Scientist: The site includes a methionine at the very tip of the target's chain. The target is a DUF4276 family protein, possibly just one domain of it, and the binder is an 86-residue minibinder.

Target: MKRILILVEGQTEETFVREVLAPHLLRLGLALIPRLVVTKYVKEGGSFKGGVPQYALVQGDLRRLLGDTGAACVTSMLDYYGLPKDFPGLTTRPQGSCYARVDHVERAFAEDIGHRGFLPHLVLHEFEALLFTDPGQCSISFSTEEITKLQAIRANVQSPEEINEHPDTAPSKRVLAVSPGYQKTLHGPLAVMSIGLPAIRAACPHFAQWLSKLEALAEK

Starting binder: MNEEILEYLMRRAIRVEKILERIEKLYKKLKKDDGSDDNEKKMKQLKKFIRMLGEELELLEMLMKRLEEDDDDDDDRRRFDRRRRR

Backbone model:
């Protein structure tokens, strides 16, 4: 049994790891163990915000996790949307697709951490993008009318990962516009559990590439 | 040492059992209020979750057994009455 440590941004991502990713990887002999970024101890401006306020917190947390020489890998699951302005690679992003931009930032992230045991992953563009994989499976979280509206949004893109970087149309904003009663920490995880990992990896190529790299650790 | 992995498996099994109890209670409540289309869709999804979590619990039990069988520091007769390790 090999251990993988994963730095996650919030409780929603921690729940996704525990309820969806970890059971899947456990079947391969991989124990995926989440660790939250320490955002509750940082009071910038007197209040806690979603997201990571400074890159130094992520860097410090990862370096502490990488001190565990018994772990097979340390990885991350942080939302690309809302990364702090000082995050490696953000100001040098190429023009092009969201995939070209996230790949650039992930490489700069790995270079800055500078450790062979680190595998970067940034979610395109928020956790809520995953809900658009198959809204028809999400009847615990959404009404029939809400599902229809989410399906219409999904039909306009080739992948949920293309929903999108703009503050007004980010995945979470689109979900809230359709379902004002949406609660991220309750409905989000239930929806992705209902959709299931096979559908998510089929629809989300960036996520799928990352998951395949984790699965490959079972072969070593 | 596999102590961290065994603790991970045990914590997950406890969590799965608690979630199953809550889901089964909710399923029974919806069944008593049977009649609405929304309730039927929710019951179908809860039944899927009960099945998935039950399969996970079986996997967790199997993996914990494998870790105990591979404990070569001392199988001493095992686990039974050895008091301590429980």
């Amino acid at each position: 049994m090999k251990r993988i440590l994963i730095l996650v941004e919030g409780q929603t991502e921690e729940t996704f790891v525990r309820e969806v990713l970890a059971p899947h990887l456990l079947r391969l002999g991989l124990a995926l163990i989440p660790r939250l970024v320490v955002t509750k101890y940082v009071k910038e401006g007197g209040s806690f915000k979603g997201g990571v306020p400074q890159y130094a917190l992520v860097q410090g947390d990862l370096r502490r996790l990488l001190g565990d020489t018994g772990a097979a890998c340390v990885t991350s699951m942080l939302d690309y949307y809302g990364l702090p302005k000082d995050f490696p690679g953000l100001t040098t992003r190429p023009q092009g697709s969201c995939y070209a931009r996230v790949d650039h930032v992930e490489r700069a992230f790995a270079e800055d951490i500078g450790h062979r045991g680190f595998l970067p992953h940034l979610v395109l563009h928020e956790f809520e993008a995953l809900l658009f994989t198959d809204p028809g499976q999400c009847s615990i979280s959404f009404s029939t009318e809400e599902i229809t509206k989410l399906q219409a949004i999904r039909a306009n893109v080739q992948s949920p990962e293309e929903i999108n970087e703009h503050p007004d149309t980010a995945p979470s904003k689109r979900v809230l516009a359709v379902s004002p009663g949406y609660q991220k920490t309750l409905h989000g995880p239930l929806a992705v559990m209902s959709i299931g990992l096979p559908a998510i990896r089929a629809a989300c190529p960036h996520f799928a590439q990352w998951l395949s790299k984790l699965e490959a650790l079972a072969e070593k | 040492m596999n102590e961290e992995i065994l603790e991970y498996l045990m914590r997950r099994a406890i969590r799965v059992e608690k979630i199953l109890e809550r889901i089964e209670k909710l399923y029974k409540k919806l069944k008593k209020d049977d009649g609405s289309d929304d309730n039927e869709k929710k019951m179908k999804q809860l039944k899927k979750f009960i099945r998935m979590l039950g399969e996970e619990l079986e996997l967790l039990e199997m993996l914990m057994k494998r870790l105990e069988e591979d404990d070569d520091d001392d199988d001493d007769r095992r686990r039974f009455d050895r008091r301590r390790r429980r």

What are we judging by?

Colleague: Every structure and binding outcome here is computed, not measured. Each round makes substitutions in the incumbent, the best design so far, and is compared with it.

Scientist: The binder's F49, in helix 2, rests against target I140, M193 and S194. What does F49D do?

Colleague: Predicted binding is weaker, and the model cannot place the binder reliably. Burying a charge against this largely nonpolar patch is probably costly. The starting design stays.

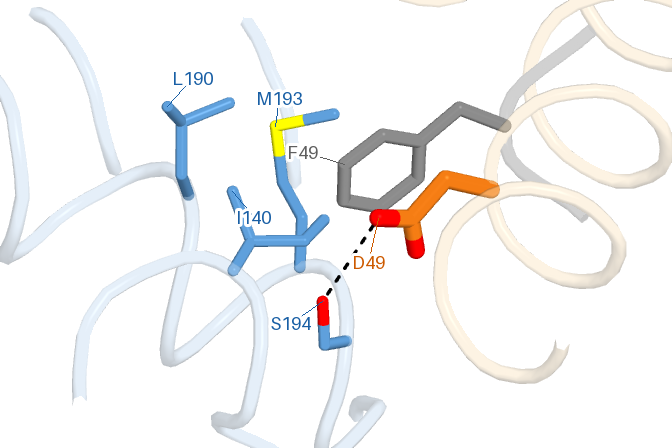
F49D beside target I140, L190, M193 and S194, with the old side chain gray, the new one orange and target residues blue. Each close-up shows one of several predicted models, with close polar atoms joined by dashes; only those that persist from model to model count as bonds in the text.

Scientist: What about E4Y with K42I? E4, in helix 1, forms a salt bridge with target R3, while K42 grazes target S139.

Colleague: The pair is computed to be unfavorable and is dropped. No dependable pose emerges, so neither substitution can be singled out.

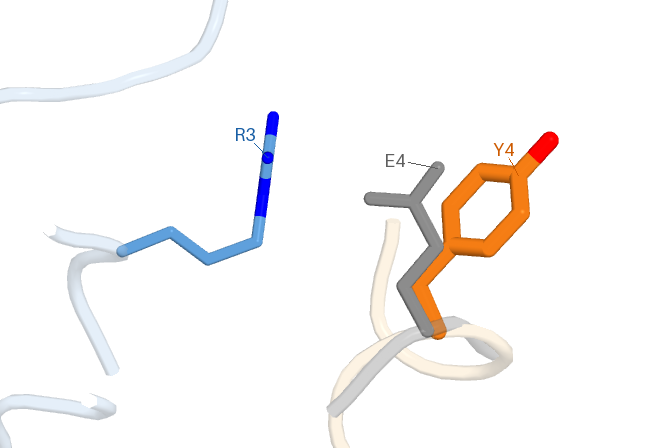
E4Y with target R3.

Scientist: And Q45H with L60I? Q45 touches target I140 and hydrogen-bonds to S194 and the Q137 backbone. L60 lies against target L26.

Colleague: That design is less likely to bind, by the model, and is set aside. Its placement is uncertain. Histidine may not reproduce glutamine's hydrogen bonds, or isoleucine may fit the helix less well.

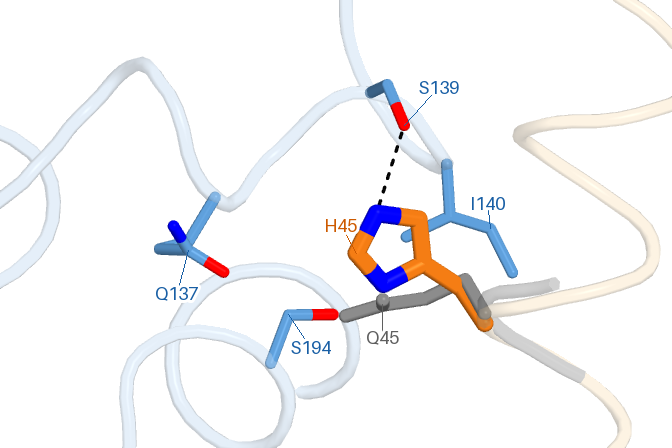
Q45H among target Q137, S139, I140 and S194.

Scientist: E4V with R12M? Besides E4's bridge to target R3, that involves R12's bridge to target E19 and its hydrogen bond to the R18 backbone.

Colleague: Predicted binding is about the same, so the incumbent stands. V4 only brushes R3, while M12 settles against target A22 and P23. Either the bridges matter little or the new nonpolar contact compensates.

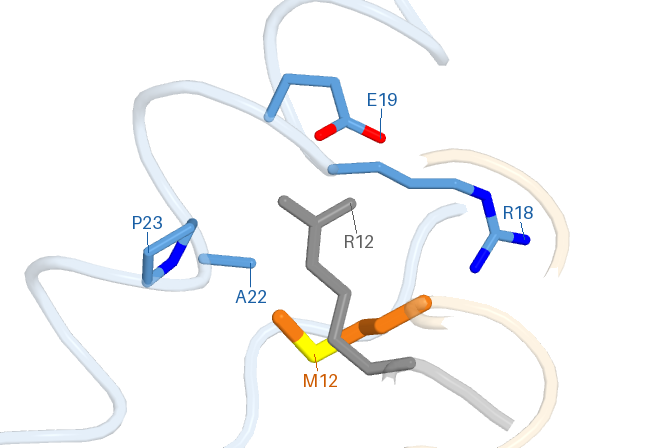
R12M near target R18, E19, A22 and P23.

Scientist: How about E4R with K41M? E4 still pairs with target R3, and K41 hydrogen-bonds to target T144.

Colleague: Predicted binding weakens, no convincing complex forms, and both are discarded. Arginine could be repelled by R3, though the methionine may also contribute.

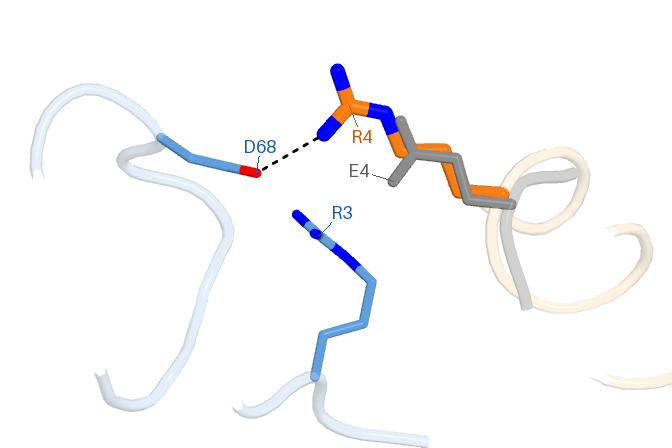
E4R with target R3 and D68.

Scientist: I5, in helix 1, sits against target M1 and R3. What comes of I5D?

Colleague: Predicted binding is stronger, and this becomes the incumbent. D5 keeps contact with M1 and hydrogen-bonds to its backbone, so an exposed chain end seems to suit a small polar partner. Binder L9 also reaches M1, while R12 loses its bridge to target E19.

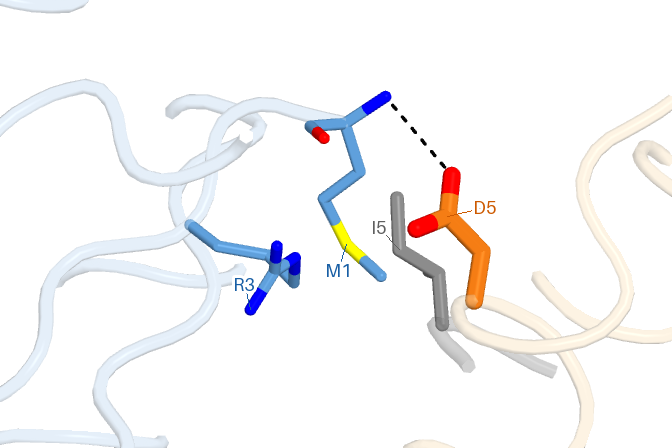
I5D beside target M1 and R3.

Scientist: Then K41T with K42N? In this incumbent, K41 bonds to target T144 and K42 leans on target I140.

Colleague: The model finds binding less likely, so both lysines stay. T41 scarcely reaches target S139, while N42 hydrogen-bonds to it and still touches I140. Nearby, binder D38 loses its hold on target S143 and T144, which may be the real cost.

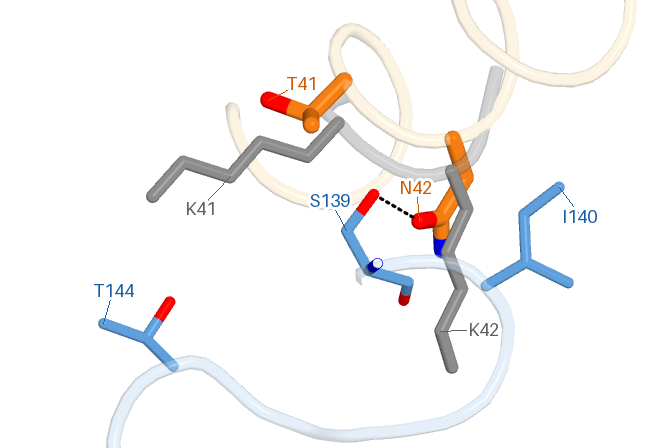
K42N and K41T with target S139, I140 and T144.

Scientist: R12Q with R15V? R12 bonds to the target's R18 backbone and touches P23. Binder R15 lies against R18, positive beside positive.

Colleague: Predicted binding is essentially unchanged, and neither is kept. Q12 preserves the backbone bond and V15 still touches R18. Removing the like charge brings no net gain, perhaps because other contacts slip, including R12's with P23.

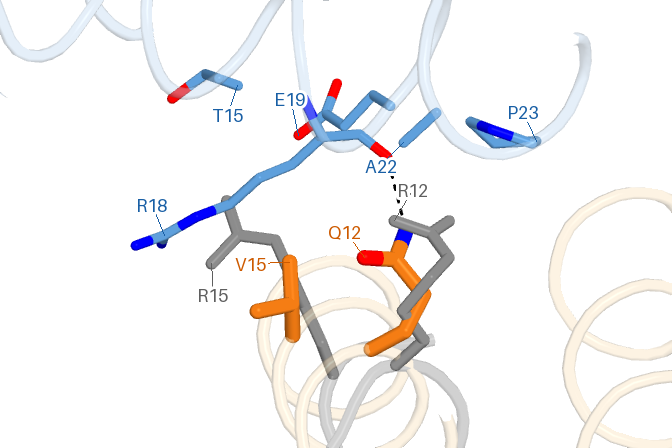
R12Q and R15V near target T15, R18, E19, A22 and P23.

Scientist: What of E56Y with L59F, in helix 2? E56 touches target P23 and sits near the similarly charged E19. L59 rests on target R27.

Colleague: Together they are computed to be favorable, and both carry forward. Y56 lies on P23, F59 covers target L26 as well as R27, and binder R12 regains its bridge to E19. Broader aromatic contact and relief of repulsion are both plausible causes, but the credit belongs to the pair.

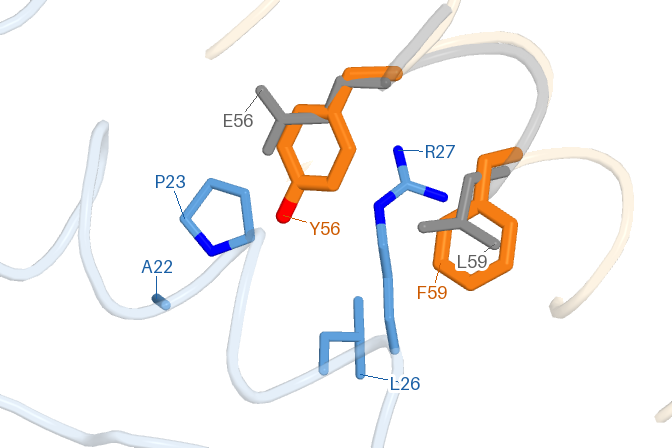
E56Y and L59F against target A22, P23, L26 and R27.

Scientist: D38 touches target S143 and hydrogen-bonds to both the side chain and backbone of T144. How does D38T fare?

Colleague: It gives weaker predicted binding, so D38 remains. T38 makes no lasting contact with the target. Threonine probably lacks the reach and paired acceptor oxygens that let aspartate grip T144.

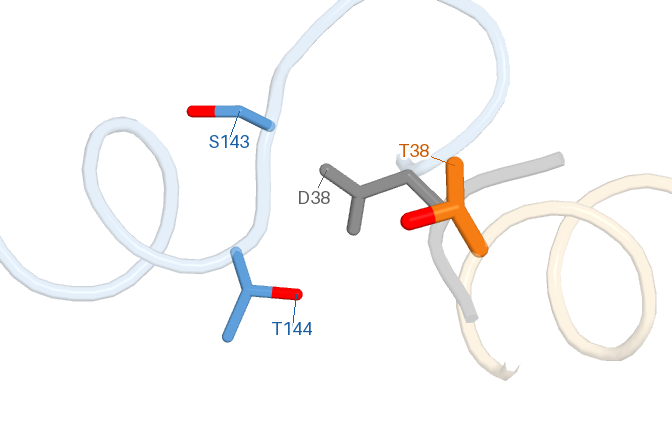
D38T beside target S143 and T144.

Scientist: D5W with L46W? D5 bonds to the target's M1 backbone, and L46 contacts target I140.

Colleague: Predicted binding is far weaker, and the pair is rejected. W5 spreads over target M1, K2, R3 and A31 but loses the hydrogen bond. W46 touches target I140 and L190. Despite the extra contact, either bulky ring may keep the helices from seating well.

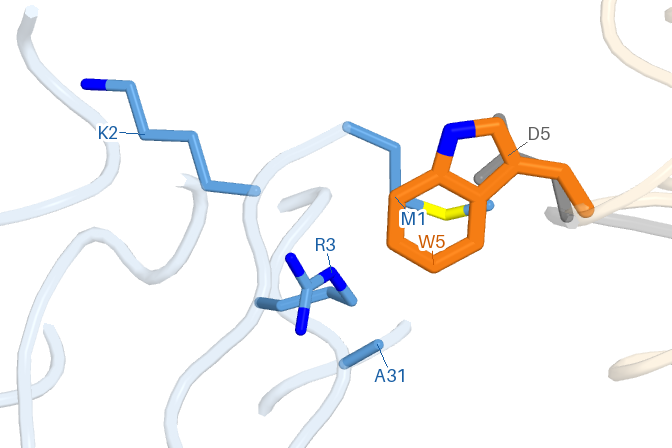
D5W with target M1, K2, R3 and A31.

Scientist: F49 now touches target I140, L190, M193 and S194. What happens with F49L?

Colleague: By the model, it is more likely to bind, and it takes over as incumbent. L49 touches only I140 and M193, but binder L53 now reaches M193, and Q45 gains contact and a hydrogen bond with target Q137. Leucine may let the helix settle better while keeping the nonpolar character that aspartate lacks.

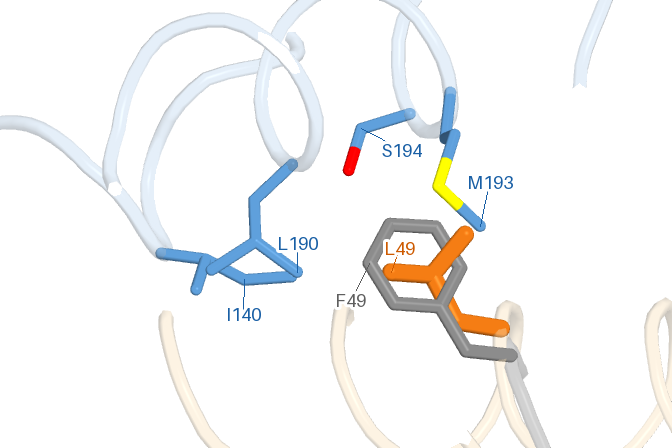
F49L among target I140, L190, M193 and S194.

Scientist: And Y8F? Y8 lies against target M1, A31 and I33, and hydrogen-bonds to the L32 backbone.

Colleague: Predicted binding holds about level, so Y8 stays. F8 keeps the ring contacts, while binder R12 picks up a bond to the L32 backbone and gives up its bridge to target E19. The hydroxyl looks dispensable, perhaps because R12 can stand in.

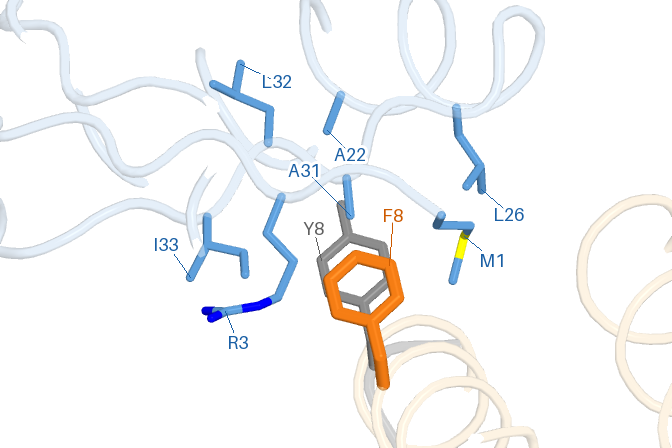
Y8F with target M1, R3, A22, L26, A31, L32 and I33.

Scientist: K41 still hydrogen-bonds to target T144. What about K41A?

Colleague: It is computed to be roughly neutral and is not adopted. A41 bonds to target S139 through its own backbone. Lysine seems optional, which suggests the earlier setbacks involving this position arise from the particular replacements or their accompanying substitutions.

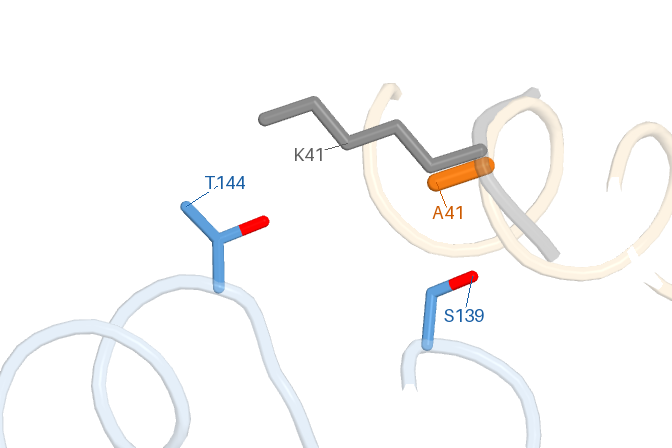
K41A near target S139 and T144.

Scientist: L53 sits against target M193. What does L53R do?

Colleague: The design is far less likely to bind, by the model, and has no trustworthy pose. A long, charged side chain probably disrupts the nonpolar contact around M193. The incumbent stays.

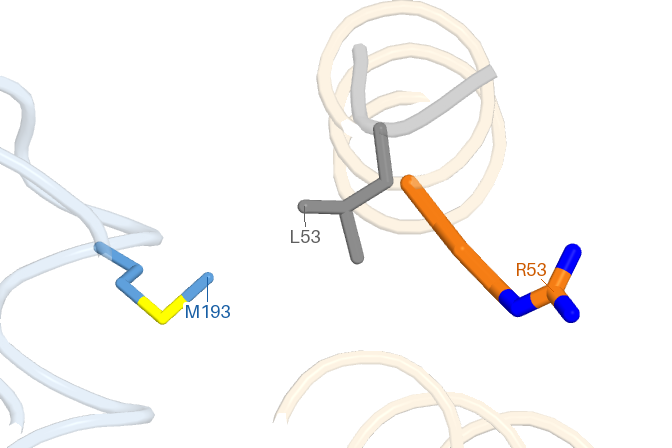
L53R with target M193.

Scientist: So which design comes out best?

Colleague: The one carrying I5D, E56Y, L59F and F49L. Its predicted binding is far stronger than the starting design's, and its modelled interface is confident.

Final binder: MNEEDLEYLMRRAIRVEKILERIEKLYKKLKKDDGSDDNEKKMKQLKKLIRMLGEYLEFLEMLMKRLEEDDDDDDDRRRFDRRRRR

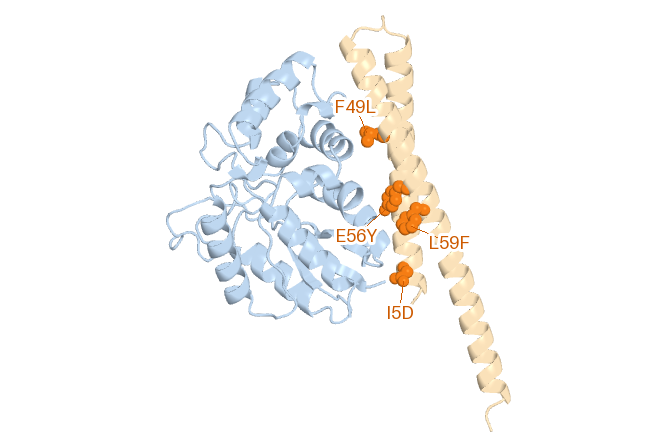
The whole final complex, with the target pale blue, the binder pale orange and side chains that differ from the start as orange spheres.

Scientist: What does this target want from a binder?

Colleague: The predictions favor nonpolar contact along helix 2, with polar anchors at the edges. Leucines at binder positions 46, 49 and 53 cover target I140 and M193, and aromatics at 56 and 59, supported only as a pair, cover target P23, L26 and R27. Aspartate suits position 5, by the target's M1 backbone, and position 38, by its T144. Q45 bonds to target Q137, though it is never varied alone.

Either tyrosine or phenylalanine serves at binder position 8, against target A31 and I33, and positions 12, 15 and 41 tolerate some change. The predictions argue against charge at 49 or 53, threonine at 38, and tryptophans at 5 and 46 together. A side chain that touches more of the target does not necessarily improve predicted binding.